Side-chain swaps in a minibinder against a putative transcriptional regulator from Candidatus Accumulibacter

Target sequence: MSILIVDDSAVVRGMLREMLAKIEGAEVVGEFESPAPAIESIRNHPPDVVLLDIQLVNGSGLEVLRAVSTEHPDVKVMVFTNFAEPVYRRRCLEAGAYAFYDKKSDLHALRQALQGLASF

Starting binder sequence: MSFKERFTALSYDLDRRVEAGEITLAEAIRQLAEFGARELAKGTLTPDEIPFMRQAFKVFVFDVGWKDRRRRAQ

The two are predicted to dock like this:
């Protein structure tokens, strides 16, 4: 199961790498801090999963979500963000996100979901 | 209604009006920005409402713009 990380926090990316290293069958195939290079990488080599923060420095993670949902509907976009207000959740799910996780409370749920996906 | 609810309600109304061709994207962005500026000027926004507004505005500009461009390309 190939996983691409889009998050502009080095601390968060480091934590995600450590979590994923403990999941058999999961492989981090790329890490990006902004929408444009992430979208280009996905176009060239679509991963199985994108772990996506909506809050990015040079744009919004919604840019990645819209591009992927339109161009690569088999890619699972799993949103992992600090901005879990209902408006963000609703827009992400309407845009085709596979799941939405709040960084403040949902790390365990994210880990369990990734373990489940990797077991198949 | 809370500020977050009022901002969200306006953003959805503007989104619908752009989709219907009643206003342009530029007019919708202007109206949402003016609402935000008036609320800031009141000095009543809480510390969490300012970051909410900034992020929600960025999402609005991108997403409504993205949908508008796709409609025009068809």
């Amino acid at each position: 199961m190939s996983i691409l990380i889009v998050d502009d926090s080095a601390v968060v990316r480091g934590m995600l790498r450590e979590m994923l290293a403990k999941i058999e069958g999961a492989e981090v195939v790329g890490e990006f801090e902004s929408p444009a290079p992430a979208i280009e990488s996905i176009r060239n080599h679509p991963p199985d999963v994108v772990l996506l923060d909506i809050q990015l420095v040079n744009g919004s993670g919604l840019e990645v979500l819209r591009a992927v949902s339109t161009e690569h509907p088999d890619v699972k976009v799993m949103v992992f963000t600090n901005f879990a207000e209902p408006v963000y959740r609703r827009r992400c799910l309407e845009a085709g996100a596979y799941a939405f996780y709040d960084k403040k409370s949902d790390l365990h749920a994210l880990r369990q979901a990734l373990q489940g996906l990797a077991s198949f | 209604m809370s500020f977050k609810e009022r901002f969200t309600a306006l953003s959805y109304d503007l989104d619908r009006r752009v989709e219907a061709g009643e206003i342009t994207l530029a007019e919708a962005i202007r109206q949402l920005a003016e609402f935000g500026a008036r609320e800031l000027a009141k000095g009543t926004l809480t510390p969490d409402e300012i970051p909410f507004m900034r992020q929600a505005f960025k999402v609005f500009v991108f997403d409504v713009g993205w949908k508008d461009r796709r409609r025009r390309a068809q």

All structures and effects described here are computed, not measured, and may not reflect real binding.

The first mutant is Q55F+F60M, in the binder's third helix. Binder Gln55 rests against the target's Gln55 and Tyr88, while Phe60 grazes target Arg91. When the pair is introduced into the starting design, the initial incumbent, predicted binding declines. The mutant cannot be placed reliably on the target. A rigid ring may fit poorly at position 55, but the swaps' effects cannot be separated.

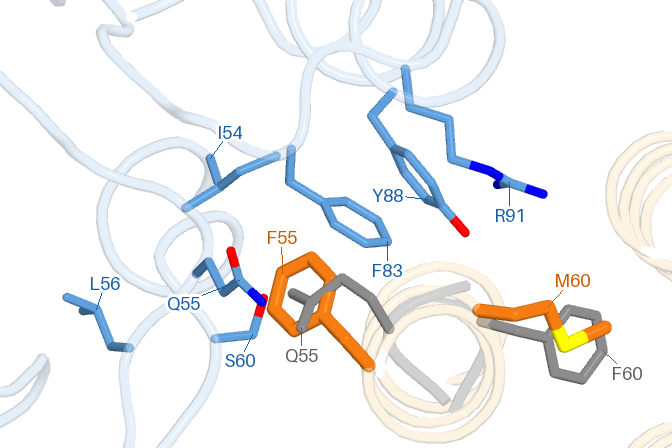
Q55F+F60M near target Gln55, Tyr88 and Arg91, with old side chains gray, new ones orange and target residues blue. Each close-up shows one of several predicted models, with close polar atoms joined by dashes; only those that persist from model to model count as bonds in the text.

D63K replaces a binder aspartate that touches target Leu62 and forms salt bridges with Arg66 and Arg91. After this swap, the binder is predicted to hold the target more loosely than the incumbent does. No dependable binding mode emerges, plausibly because a positive charge now faces the arginines.

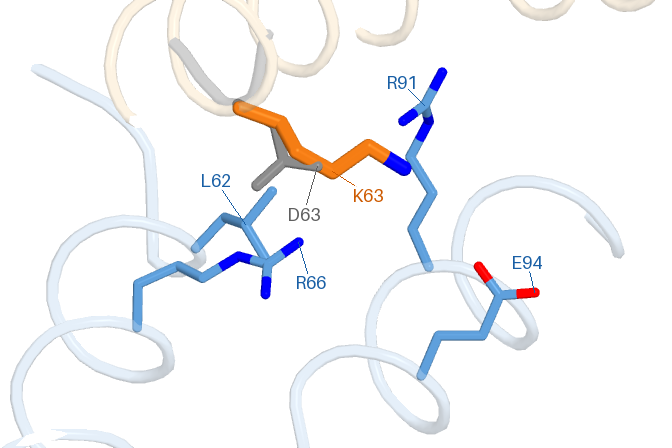
D63K, overlaid on the incumbent's pose, with target Leu62, Arg66 and Arg91.

W66P+R70N alters binder Trp66, which lies against target Arg66, and Arg70, which brushes target Thr70. Applied to the incumbent, the pair disfavors modelled binding. The complex becomes uncertain. Proline removes the aromatic surface and tends to break helices, making it the likelier cause.

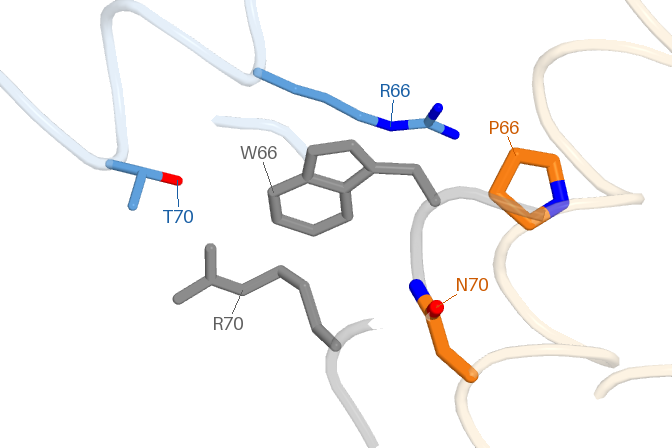
W66P+R70N with target Arg66 and Thr70.

T8E changes a threonine in the binder's first helix that contacts target Val87. With this swap, the predicted interaction is essentially undisturbed. Glu8 still meets Val87, presumably through the nonpolar stem of its side chain, and binder Ala56 settles against target Tyr88. The incumbent stays.

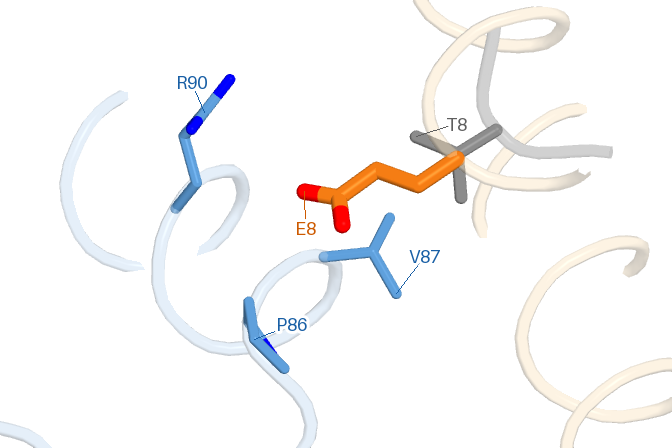
T8E with target Pro86, Val87 and Arg90.

V59T+R70I replaces binder Val59, which leans on target Tyr88, along with Arg70 beside target Thr70. The computed result: binding holds steady versus the incumbent. Thr59, similar in shape to valine, keeps the Tyr88 contact and hydrogen bonds to target Ser60, while Ile70 finds no lasting partner. Binder Phe52 shifts from target Val87 toward Phe83 and Tyr88, and the first helix loses some packing. Gains and losses may cancel, and neither swap is kept.

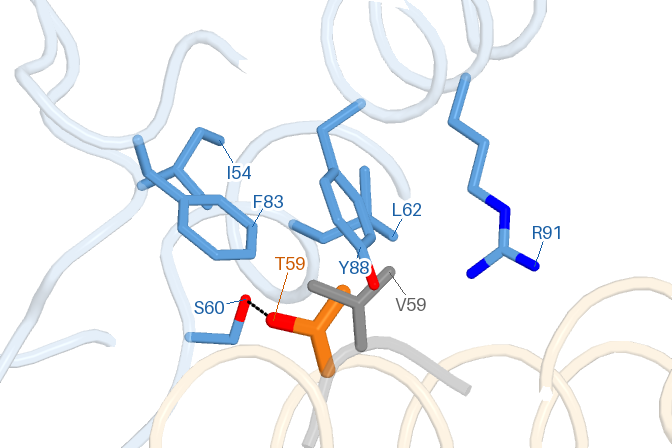
V59T with target Ser60, Leu62 and Tyr88.

Y12F+D15S lies in the binder's first helix, where Tyr12 contacts target Arg90 and Asp15 just reaches Arg91. When both swaps enter the incumbent, predicted binding declines. The binder's placement is unresolved. Losing a negative charge near Arg91 could be responsible, although this mutant alone cannot show that.

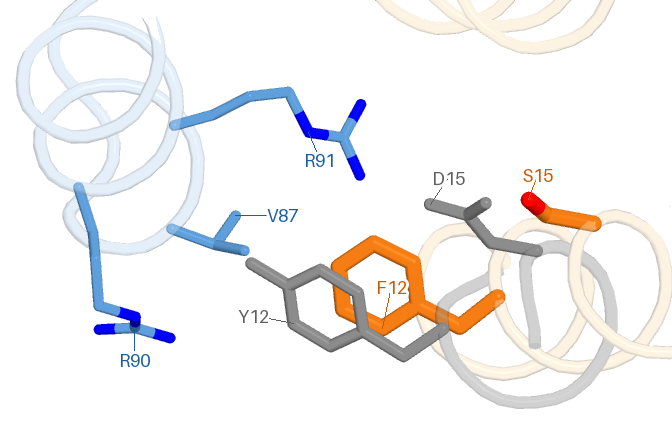
Y12F+D15S with target Val87, Arg90 and Arg91.

F52Q replaces a binder ring that sits against target Glu85 and Val87, in a residue whose backbone hydrogen bonds to Tyr88. After F52Q, the binder is expected to grip less tightly than the incumbent. No convincing complex forms, suggesting that a flexible polar side chain cannot replace this hydrophobic surface.

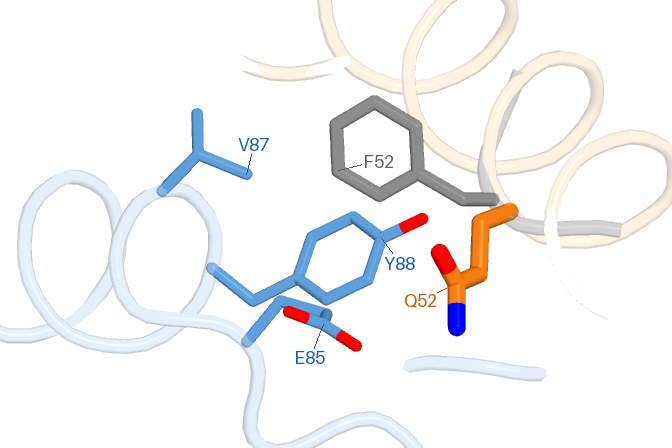
F52Q, overlaid on the incumbent's pose, with target Glu85, Val87 and Tyr88.

F62L changes the binder phenylalanine spanning target Leu62, Glu63 and Arg66. Applied to the incumbent, it disfavors predicted binding. The docking is unreliable. Since leucine is also hydrophobic, the ring's size or flat face probably matters.

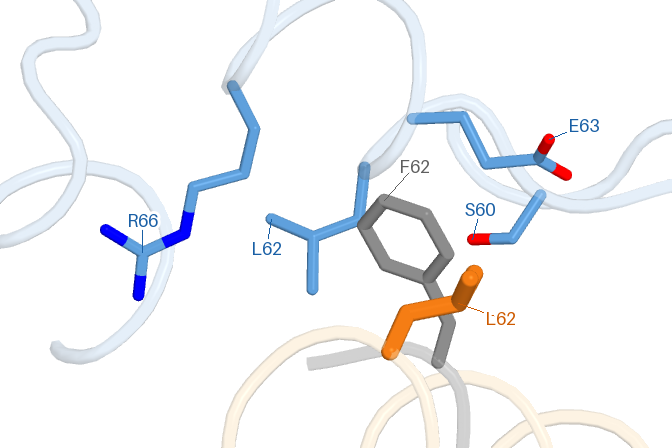
F62L with target Leu62, Glu63 and Arg66.

D63S returns to the binder aspartate paired with target Arg66 and Arg91. Due to this swap, the modelled interaction is undermined. The binder has no well-defined position. Serine adds no repulsion, so losing the salt bridges appears costly in itself.

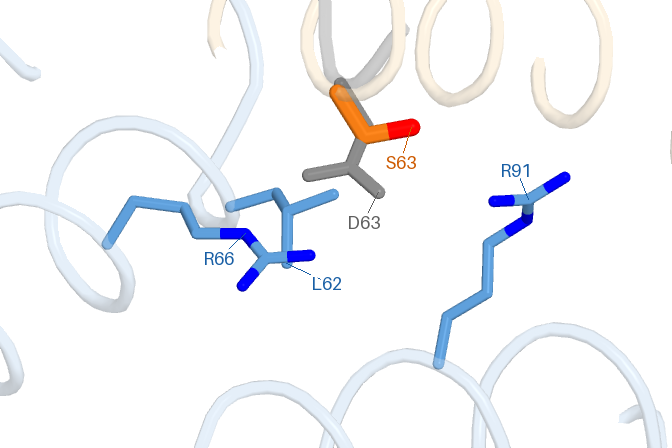
D63S, overlaid on the incumbent's pose, with target Leu62, Arg66 and Arg91.

R70N, now alone, shortens the binder side chain that skims target Thr70. The prediction: binding is about level with the incumbent's. Asn70 makes no persistent contact, and the swap is not adopted. Its neutrality points to proline as the cause of the decline in W66P+R70N.

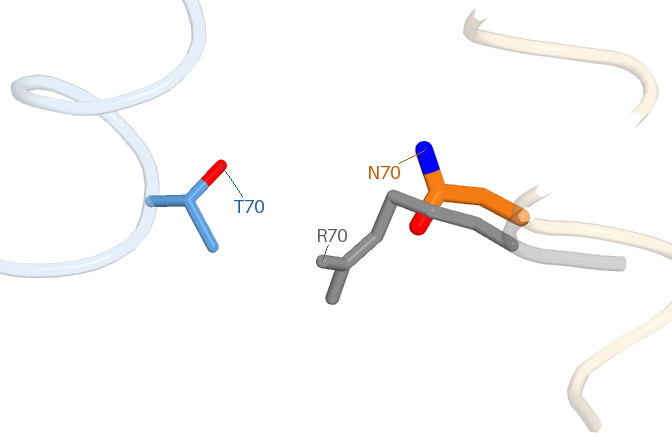
R70N with target Thr70.

D63W puts a large ring where the binder's aspartate meets target Leu62, Arg66 and Arg91. When it is introduced, computed binding falls below the incumbent's. No trustworthy arrangement is found. Tryptophan can stack against arginine, but that apparently does not replace charge pairing here.

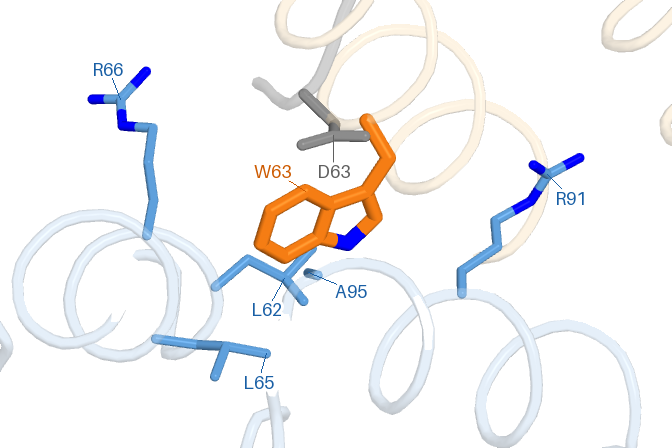
D63W with target Leu62, Arg66 and Arg91.

D63Q exchanges the same salt-bridging binder residue for a neutral amide. After the swap, the predicted hold is looser than the incumbent's. The pose is again in doubt. Lysine, serine, tryptophan and glutamine all lack a negative charge, which is probably what target Arg66 and Arg91 require.

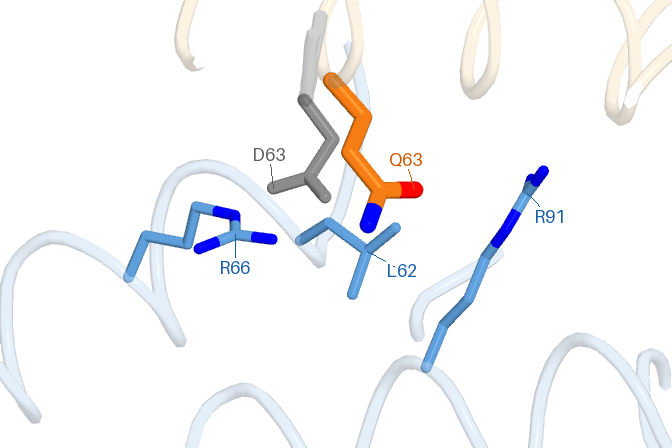
D63Q with target Leu62, Arg66 and Arg91.

Y12F+P51A alters binder Tyr12, against target Arg90, and Pro51, at the fringe of target Phe83 and Tyr88. Applied to the incumbent, the pair favors predicted binding and is carried forward. Phe12 now contacts Val87 and Arg91 as well as Arg90. Ala51 has no steady partner, and binder Lys58 loses its hydrogen bond to the backbone of target Gly59. The ring may seat better without its hydroxyl, and alanine may steady the third helix, but neither swap is isolated. The result does cast suspicion on D15S in the earlier Y12F+D15S.

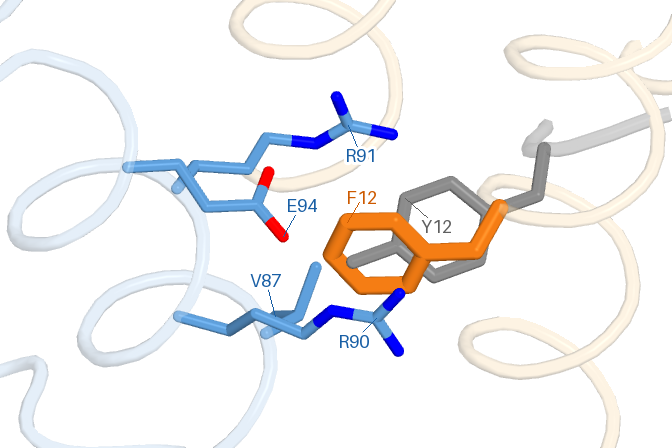
Y12F with target Val87, Arg90 and Arg91.

Q55M replaces binder Gln55, which in the new incumbent touches target Phe83 and Tyr88. Due to this swap, the predicted interaction is greatly reinforced, and the mutant becomes the incumbent. Met55 keeps those contacts and also reaches target Ile54 and Gln55, while binder Val59 takes over from Asp63 against target Leu62. A flexible, nonpolar chain likely fills this largely hydrophobic patch better than an amide, and may adapt where the phenylalanine of Q55F+F60M could not.

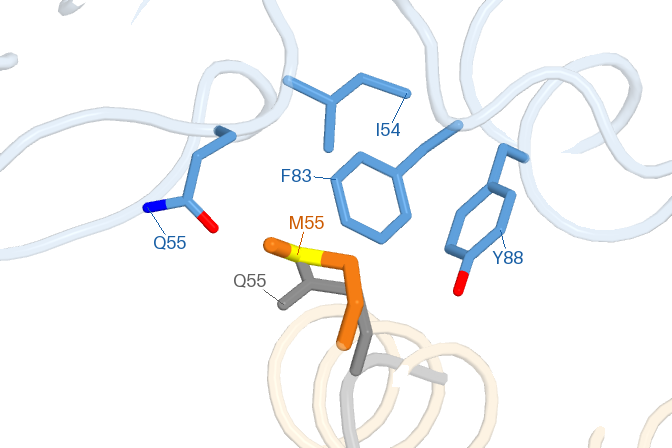
Q55M with target Ile54, Gln55, Phe83 and Tyr88.

R70T revisits binder Arg70, still only marginally in contact with target Thr70. The modelled outcome: binding deteriorates sharply versus the incumbent. The new threonine has no stable partner, target Leu62 passes from binder Val59 back to Asp63, and binder Lys58 regains its hydrogen bond. These shifts do not explain so large a loss, especially as asparagine was tolerated here in the starting design.

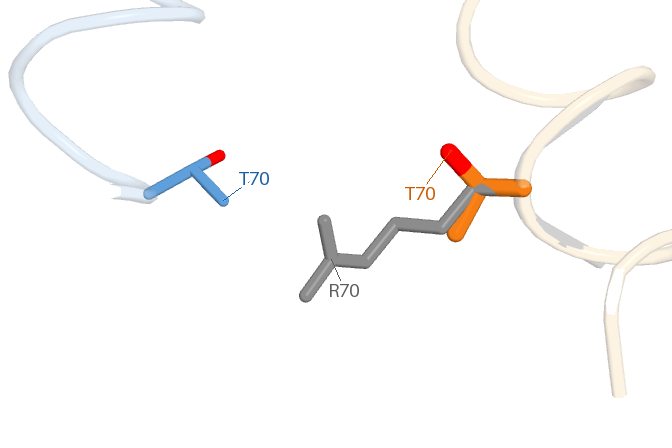
R70T with target Thr70.

A51D adds a charge at binder Ala51, which lies at the edge of target Phe83. When it is introduced into the incumbent, predicted binding holds steady. Asp51 remains just as peripheral, which probably explains the tolerance, and alanine is retained.

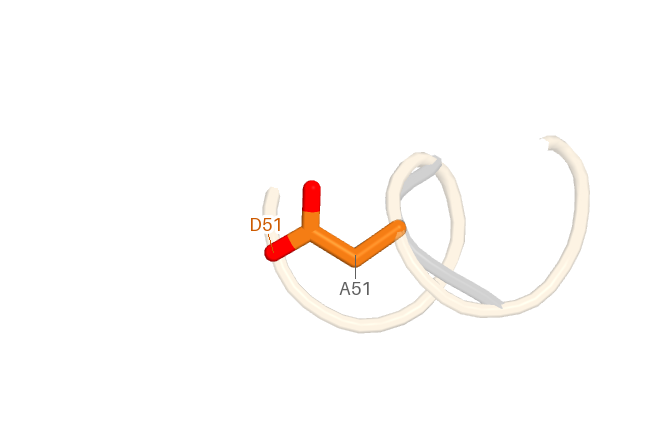
A51D, with no target residue near enough to be drawn.

W66Y shrinks the binder ring lying against target Arg66. After this swap, the binder is expected to hold on more loosely than the incumbent does. Tyr66 keeps that contact and adds a hydrogen bond to target Thr70, so tryptophan's broader face seems worth more than the new bond.

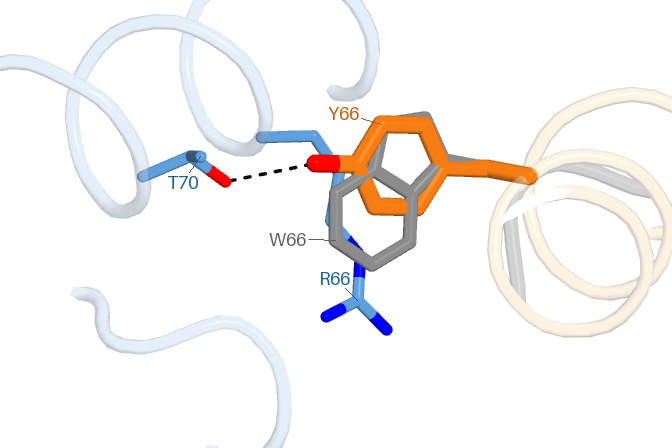
W66Y with target Arg66 and Thr70.

D15Q+R70E changes binder Asp15, which in the incumbent forms a salt bridge with target Arg91, and Arg70, near target Thr70. Applied to the incumbent, the pair strongly disfavors predicted binding. Gln15 offers Arg91 a hydrogen bond in place of the salt bridge, Glu70 makes no lasting contact, and binder Val59 and Lys67 slip off target Leu62 and Arg66, respectively. The lost charge pair may contribute, but R70T alone was also very costly, so either swap could be responsible.

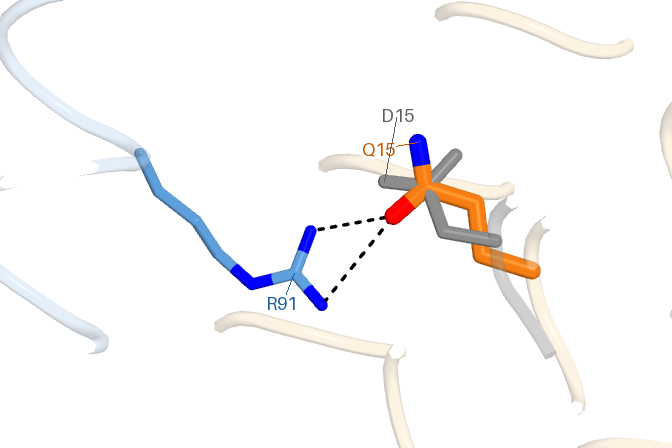
D15Q with target Arg91.

The best design overall is Y12F+P51A+Q55M, which has a confidently modelled interface and is predicted to bind far better than the starting design.

Its sequence: MSFKERFTALSFDLDRRVEAGEITLAEAIRQLAEFGARELAKGTLTPDEIAFMRMAFKVFVFDVGWKDRRRRAQ

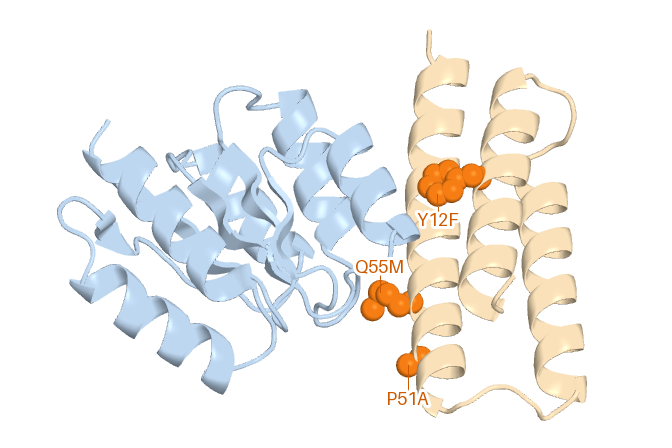
The whole final complex, with the target pale blue, the binder pale orange and the side chains that differ from the start as orange spheres.

Against this target, the predictions favor nonpolar packing around target Ile54, Phe83, Val87 and Tyr88, supplied by binder Met55, Phe52 and Val59. Methionine at 55 is the clearest single gain. They also favor broad aromatic rings along the target's arginines: binder Phe62 and Trp66 against Arg66, and probably Phe12 against Arg90 and Arg91. Negative charge completes the interface, with binder Asp63 pairing with target Arg66 and Arg91 and, on weaker evidence, Asp15 pairing with Arg91.

Binder positions 8 and 51 accept acidic side chains without predicted benefit, and position 59 appears to accept threonine. The predictions argue against neutral or positive residues at 63, glutamine at 52, smaller side chains at 62 or 66, and proline at 66. Binder Arg70 is best retained in the improved design, although its contacts do not reveal why.